Side-chain replacements in a minibinder against a Deinococcus HEPN domain-containing protein

The target is a HEPN domain-containing protein from Deinococcus, and the sequence used may represent one domain of it.

Target sequence: MGNKHAHVEKAQRNEAALSRFNFEPDLYEWYITVSFYASVHWLRAFLAVGGRGLREEVHYDQFPHQVREVYRAHFGQNAQAAETALNAFQIIKKLSQRARYGCESPAWYARETGTADAALKTVRDFVTGHGVEP

Starting binder sequence: SEELERLRRLRRKFFSDFKEFAISIFRKSGADDFVERLDRFYDENIDAVDLSDEREFDRMFEEMLDILDDFFEEEERQ

Predicted structure:
């Protein structure tokens, strides 16, 4: 039963790497992308609380459904905290998708690196606040 | 289709640039083993995977990132 801990470690590993991408604007596309994968691993750790992904990883396209189900089963019917985290996840997912195309301006990258940081923090805070400890 | 080929070209550039960034870091530290490890992985995969497939993109990027992160962790121990 190391799936939760493995995903926490992977998320933290990706977050530790972020400092190596924030010194120059040319690196911001990878900053945003690494931030997205950190958020994916945080949410997989949350899903492991609900016994999801133990045998086969849940793909992040399924996270809105799966995160809501785990939240309602373990934390209650008022899922506003889960919705806030899922909204943040969608923001960083879309930023990562745009960054992957390599077609955005330096100003976009500089601005949206901060947006990615905030979204990742929202996802991490949700997960660590709901039964997943670093 | 023409859209998929354009996406593949853009993503190929994304990975090539990421590889060159990581290699520049490895060479600055004299980490020839990491250069070889990343070059081998890249050469084995860049033409074999469908870069327009999101799951193959994710897997390739995270594996390249794992190599870079292994280097960062080893560097930290020194």
């Amino acid at each position: 039963m190391g799936n939760k801990h493995a995903h926490v470690e992977k998320a933290q590993r990706n977050e530790a790497a972020l400092s190596r991408f924030n010194f120059e604007p040319d690196l911001y596309e990878w900053y945003i992308t690494v931030s997205f994968y950190a958020s994916v691993h945080w949410l997989r750790a949350f899903l492991a609380v609900g016994g999801r992904g133990l045998r086969e990883e849940v793909h992040y396209d399924q996270f809105p459904h799966q995160v809501r189900e785990v939240y309602r089963a373990h934390f209650g019917q008022n899922a506003q905290a889960a919705e806030t985290a899922l909204n943040a996840f969608q923001i960083i997912k879309k930023l990562s998708q745009r960054a992957r195309y390599g077609c955005e301006s330096p100003a976009w990258y500089a601005r949206e690196t901060g947006t990615a940081d905030a979204a990742l923090k929202t996802v991490r805070d949700f997960v660590t606040g709901h039964g997943v400890e670093p | 289709s023409e859209e998929l080929e354009r996406l593949r070209r853009l993503r190929r550039k994304f990975f090539s640039d990421f590889k060159e960034f990581a290699i520049s870091i490895f060479r600055k530290s004299g980490a020839d083993d990491f250069v070889e490890r990343l070059d081998r992985f890249y050469d084995e995969n860049i033409d074999a995977v469908d870069l327009s497939d999101e799951r193959e993109f994710d897997r390739m990027f995270e594996e390249m990132l794992d190599i870079l992160d292994d280097f960062f962790e080893e560097e930290e121990r020194q």

The site is mostly helical. It comprises basic target residues (K10, R13, R20, R100), aromatic and aliphatic surface (including F21, L27, W30, V34, Y37, Y60 and Y101) and a loop bearing H59. The 78-residue binder meets it with helices 1 and 3. All structures and outcomes are computational predictions, untested by experiment. Each trial is compared with its parent, the best design up to that point.

Trial 1. Binding with R11N/E63D is predicted to improve. In helix 1, R11 places a positive charge near target R100, whereas N11 hydrogen-bonds to target Y101 and lies against it. Position 63 has no stable contact in either form. Binder E54 trades its salt bridge with target R100 for hydrogen bonds to H59 and Y60, and binder E75 loses its bridge to target R20. Relief of repulsion is a plausible cause, although R11N is not tested alone. Both replacements are carried forward.

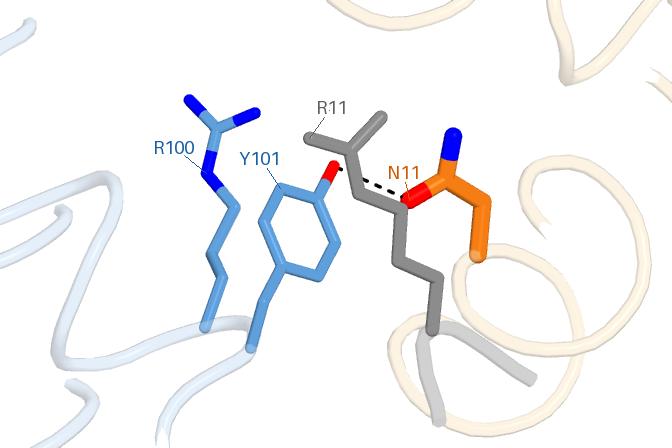
R11N beside target R100 and Y101, with the old side chain in gray, the new one in orange and target residues in blue. Throughout, dashed lines are the polar contacts of just the one model drawn; the text counts only contacts that most of the models share.

Trial 2. The binder is altered by D69A, and its predicted grip on the target tightens. This helix 3 position rests against target R13 before and after, while binder E75 takes over from E76 in pairing with target R20. D69 forms no salt bridge with R13, so alanine may preserve the packing without the cost of partly burying a carboxylate. The variant becomes the parent.

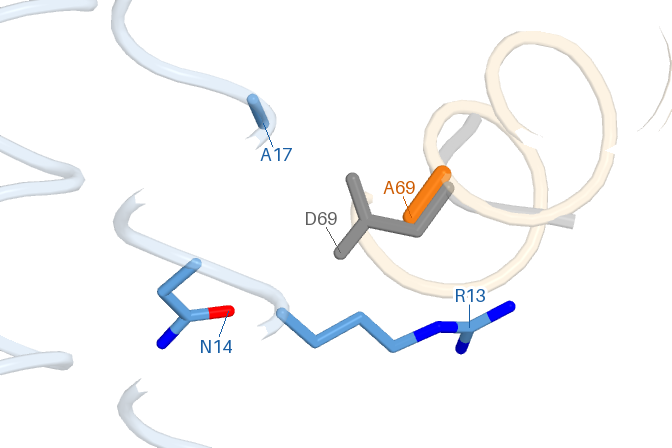
D69A with target R13, N14 and A17.

Trial 3. Predicted affinity following E36K/A48K stays about level with that of the parent. Both positions lie in helix 2 and form no lasting contact with the target, with or without lysine. Binder E73 gains packing against target R13, to no evident benefit. The parent is retained.

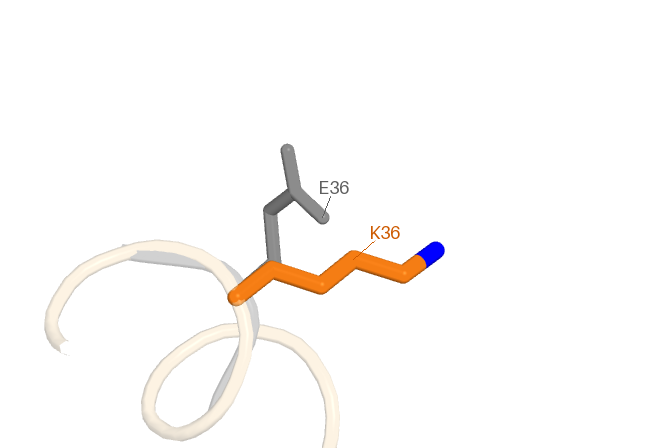
E36K, with no target residue close enough to draw.

Trial 4. Against the parent, D39N is predicted to leave binding essentially unchanged. Neither the acid nor the amide at this helix 2 position engages the target, which probably explains why the charge matters little. The replacement is not kept.

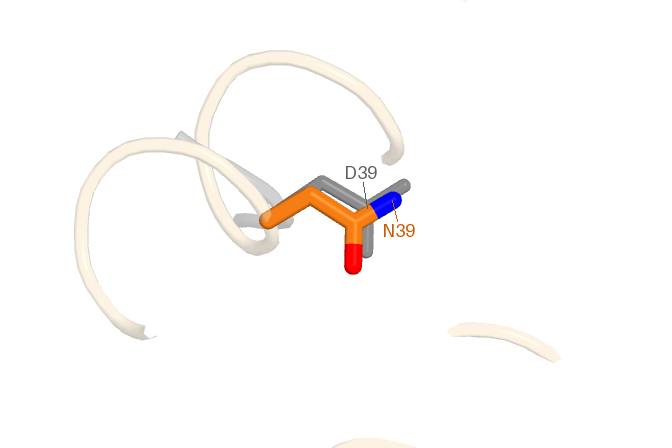
D39N, with no target residue within drawing range.

Trial 5. In the A31S variant, modelled recognition of the target is about the same. The added hydroxyl sits in a binder loop, where serine, like alanine, finds no regular partner on the target. The parent stands.

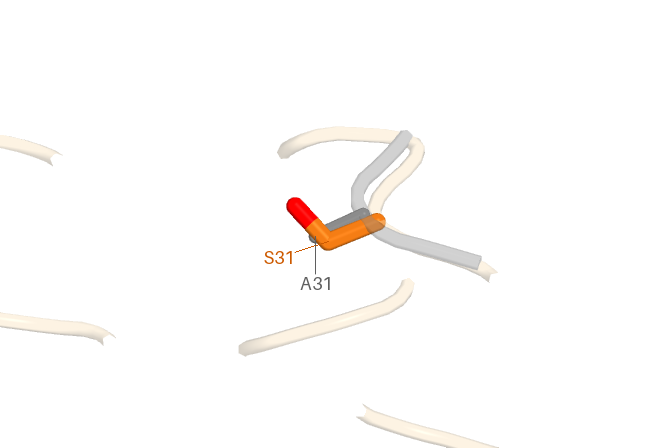
A31S, with no target residue near enough to appear.

Trial 6. Binding with L10F/N11M/F72V is predicted to worsen. Binder F10 reaches target G102 as well as Y101, and M11 lies against target R100 and Y101 but lacks the hydrogen bond of N11. In helix 3, F72 covers target A17, R20 and F21, while the smaller valine meets A16 and R20. The missing hydrogen bond or aromatic ring may outweigh new salt bridges from binder E54 and D58 to target R100. The variant is discarded.

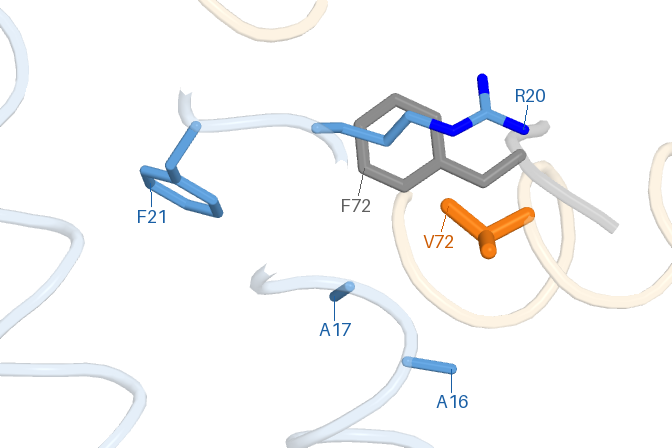
F72V with target A16, A17, R20 and F21.

Trial 7. The binder is altered by L10W/F18N, which greatly loosens its predicted grip. W10 keeps the contact with target Y101, adds packing against R100 and hydrogen-bonds to the R100 backbone. N18 still touches target W30, but offers a small polar amide in place of a phenyl ring. Binder F14 and D17 lose contact with W30 as binder F61 and L68 gain it. Disturbed nonpolar packing around this tryptophan is a likely cause, though the bulk of W10 may contribute. Neither replacement is kept.

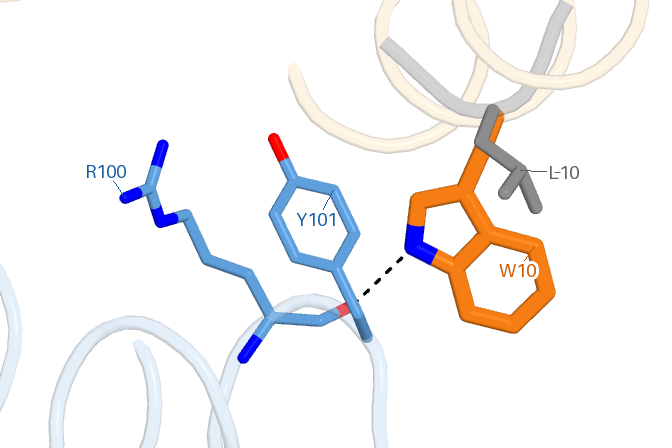
L10W with target R100 and Y101.

Trial 8. Computed affinity following L7F/E62K/D70F decreases sharply relative to the parent. F7 lies against target Y101 as leucine does. K62 gives up the hydrogen bond and packing that E62 makes with target H41, and brings a positive charge near target R44. F70 only grazes target R13, with which D70 forms a salt bridge. Removing two helix 3 acids from a basic surface probably accounts for much of the decline, and the parent is retained.

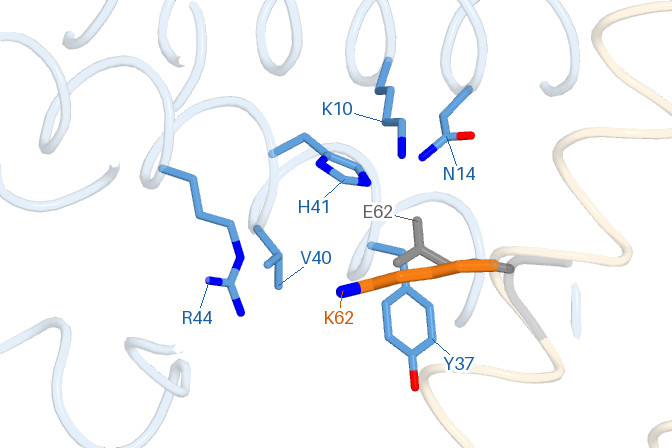
E62K with nearby target residues, including Y37, H41 and R44.

Trial 9. Against the parent, F14W/E75D/E76L is predicted to give a poorer binder. W14 preserves packing against target W30 and R100, adds T33 and hydrogen-bonds to target E29. D75 maintains the salt bridge with target R20, which position 76 only brushes in either form. Binder L10 loses contact with target Y101, but otherwise the contacts offer little explanation. The variant is dropped.

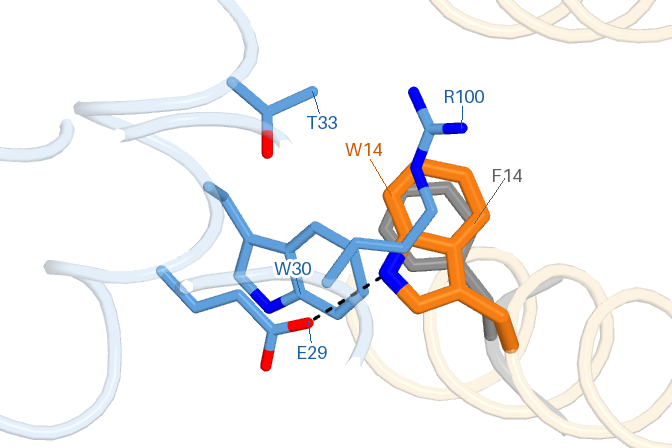
F14W with target E29, W30, T33 and R100.

Trial 10. In the E62F variant, predicted recognition of the target is far poorer. The ring lies against target Y37, V40 and H41 but cannot reproduce the hydrogen bond from glutamate to H41. Binder E54 also loses its hydrogen bond to target H59. As a single replacement, this isolates position 62 and suggests that added nonpolar contact cannot substitute for the carboxylate. E62 stays.

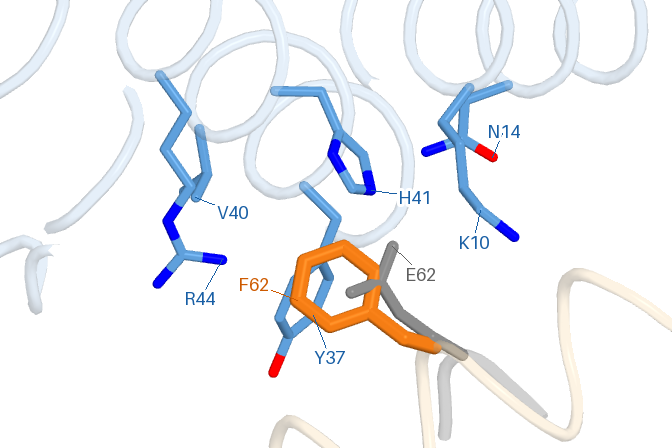
E62F with nearby target residues, including Y37, V40 and H41.

Trial 11. Binding with L7A/L10Y/E54R is expected to worsen. Y10 still meets target Y101, but the shortened side chain at position 7 does not, and binder N11 also loses its packing there. R54 turns a repulsion with target D61 into a salt bridge and rests against H59, at the expense of hydrogen bonds to target H59 and Y60. Either those lost bonds or the thinner cover on Y101 could be responsible. The parent is unchanged.

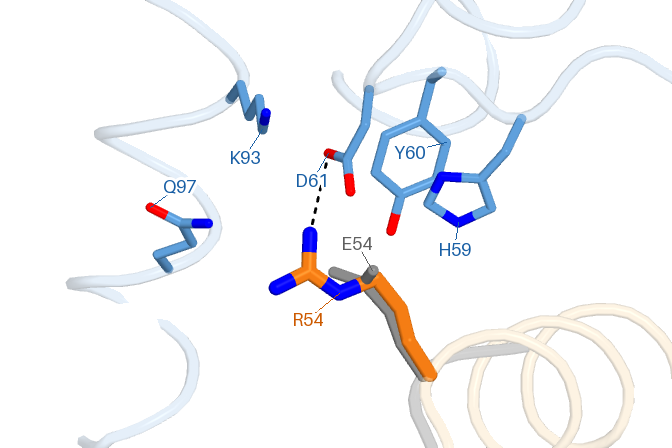
E54R with nearby target residues, including H59, Y60 and D61.

Trial 12. The binder is altered by R55S/L68Y/E75L, and its modelled grip loosens. Along helix 3, S55 loses the contact with target H59 and L75 the salt bridge with target R20. Whereas L68 lies against target F21, tyrosine lies against R20 and hydrogen-bonds to its backbone. Binder D17 and F21 also part from target W30. Hydrogen bonds gained here and in helix 1 apparently fail to offset these losses, and the set is rejected.

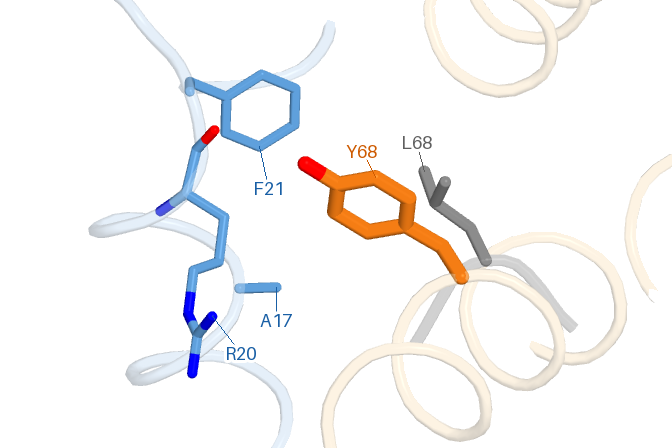
L68Y with target A17, R20 and F21.

Trial 13. Predicted affinity following L65S falls far below that of the parent. L65, in the middle of the helix 3 binding face, sits against target V34, whereas serine only skims V34 and N14. Helix 1 is affected too: N11 loses its hydrogen bond to target Y101, and binder D17 and F21 leave target W30. The leucine appears to be a hydrophobic anchor that helps seat both helices, and it is retained.

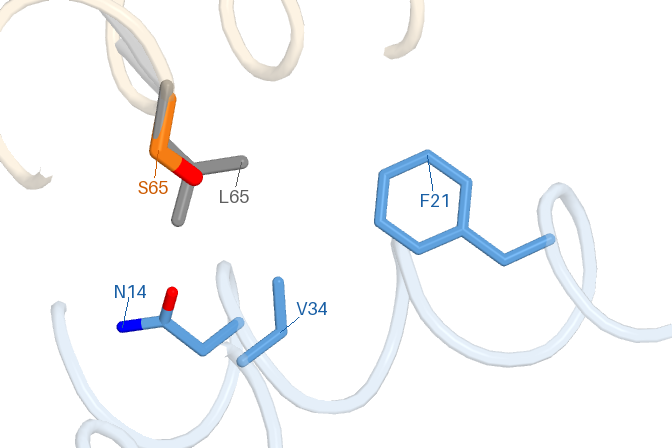
L65S with target N14, F21 and V34.

Trial 14. Against the parent, F21N/E62M is predicted to yield a weaker binder. Binder F21 spans target F21, L27 and W30, of which asparagine reaches only L27. M62 preserves packing against target Y37 and H41 but not the hydrogen bond. The result agrees with the other losses of E62, although a polar residue facing a nonpolar patch at position 21 may also be costly. Neither replacement is adopted.

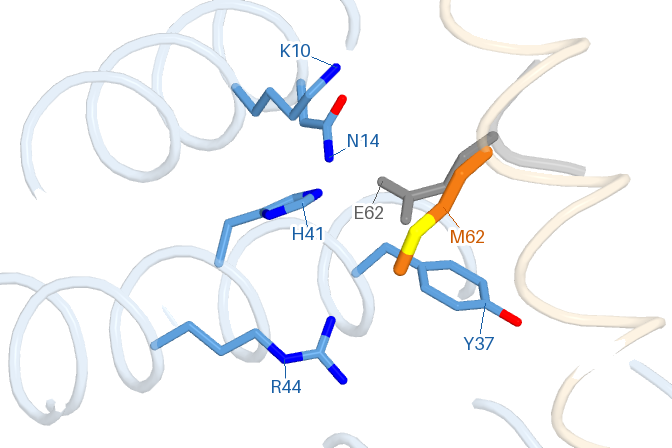
E62M with nearby target residues, including Y37, H41 and R44.

Trial 15. In the D17F/R55Y variant, computed recognition of the target is much poorer. Each position keeps its target partner, W30 for 17 and H59 for 55. However, binder F21 loses target W30, and binder F72 loses target F21. The new ring at 17 may crowd its neighbours, but the contacts do not fully explain so large a drop. The parent stands.

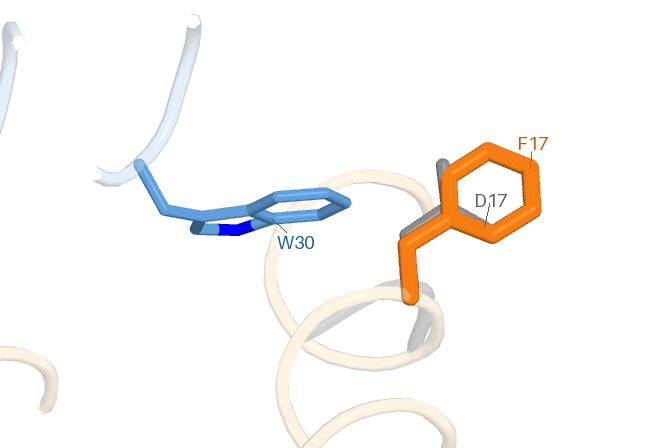
D17F with target W30.

Trial 16. Binding with R6E/F21V/L68M is predicted to improve. Position 6 has no persistent target contact in either form. V21 keeps target L27 and W30 but releases target F21, which M68 contacts as leucine does. Binder F18 now also reaches target F21, and binder F61 gains target W30. A smaller nonpolar residue at 21 and a flexible one at 68 may let these rings settle more closely, though no replacement can be credited alone. All three are carried forward.

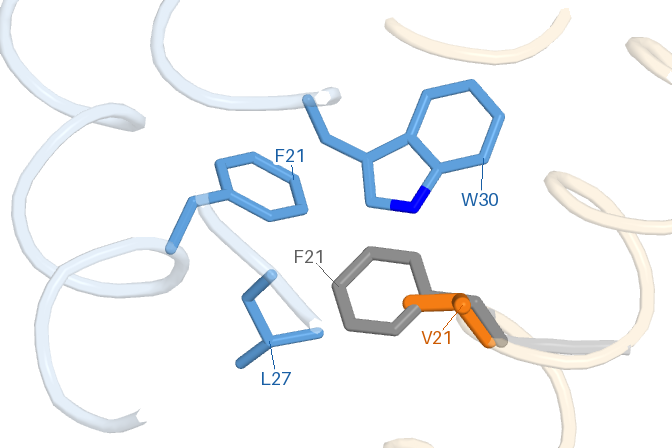
Binder F21V with target F21, L27 and W30.

Trial 17. The binder is altered by L10F/D66F/F72P, and its predicted grip becomes far looser. F10 loses hold of target Y101. F66 lies against target R13 and N14 but forfeits the salt bridges of D66 with target K10 and R13. P72 scarcely reaches target R20, abandons A17 and F21, and may distort helix 3 because proline lacks a backbone amide hydrogen. Any of these could contribute, and the variant is discarded.

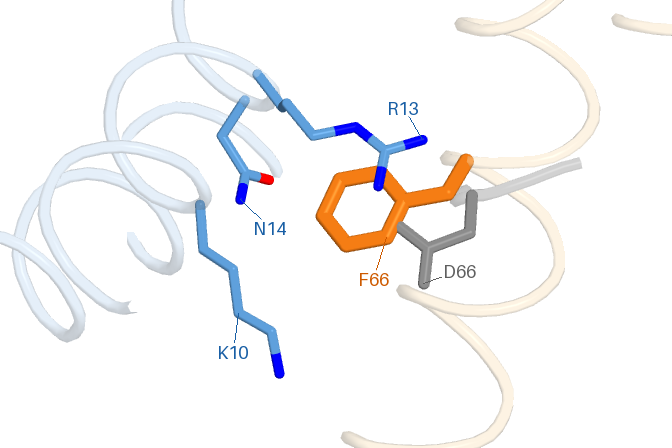
D66F with target K10, R13 and N14.

Trial 18. Predicted affinity following D70E is approximately maintained. The longer glutamate makes only marginal contact with target R13, in place of the aspartate's salt bridge. That bridge seems dispensable when the charge is preserved, perhaps because binder D66 and E73 also pair with R13. The parent is retained.

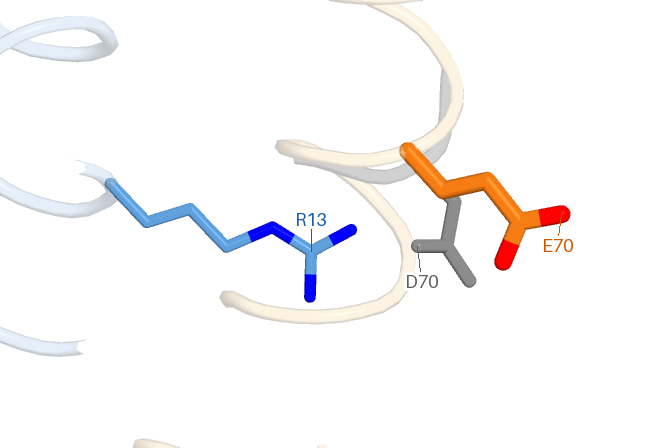
D70E with target R13.

The best design is that of trial 16. It carries R6E/R11N/F21V/E63D/L68M/D69A, has a confidently modelled interface and is predicted to bind far better than the starting design.

Final binder sequence: SEELEELRRLNRKFFSDFKEVAISIFRKSGADDFVERLDRFYDENIDAVDLSDEREFDRMFEDMLDIMADFFEEEERQ

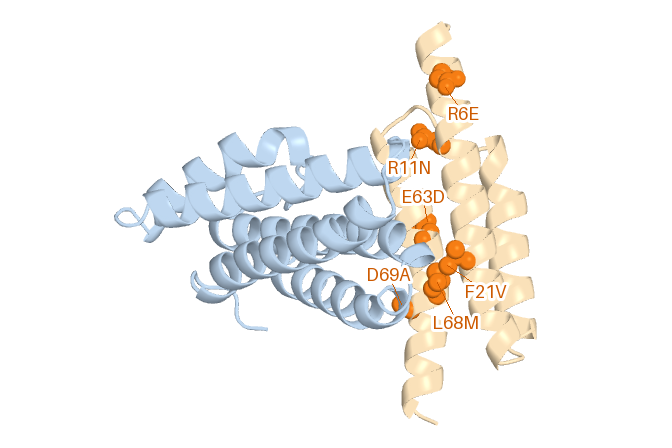
The final complex, with the target in pale blue, the binder in pale orange and side chains that differ from the start as orange spheres.

The predictions favor a binder with a nonpolar centre and a polar, largely acidic rim. At the centre, binder F14, F18, V21, F61, L65, M68 and F72 cover the patch around target F21, W30 and V34, while binder L7 and L10 flank target Y101. At the rim, binder E54, D58 and E62 supply hydrogen bonds to target H59, Y60, Y37 and H41, and binder D66, D70, E73 and E75 pair with target K10, R13 and R20. Single replacements give the firmest support to a hydrophobic leucine at 65, a hydrogen-bonding glutamate at 62 and alanine over aspartate at 69. A neutral amide at 11, valine at 21 and methionine at 68 are supported only in combination with other changes.

The predictions disfavor giving up the acid at 62 or placing a small polar residue at 65. Less directly, they argue against polar residues at 18 and 21, loss of the ring at 72, nonpolar substitutes for the rim acids, and larger aromatics at 10, 14, 17 and 68, even where these add a hydrogen bond. The changes tried in helix 2 and the loop, away from the target, leave predicted binding about the same.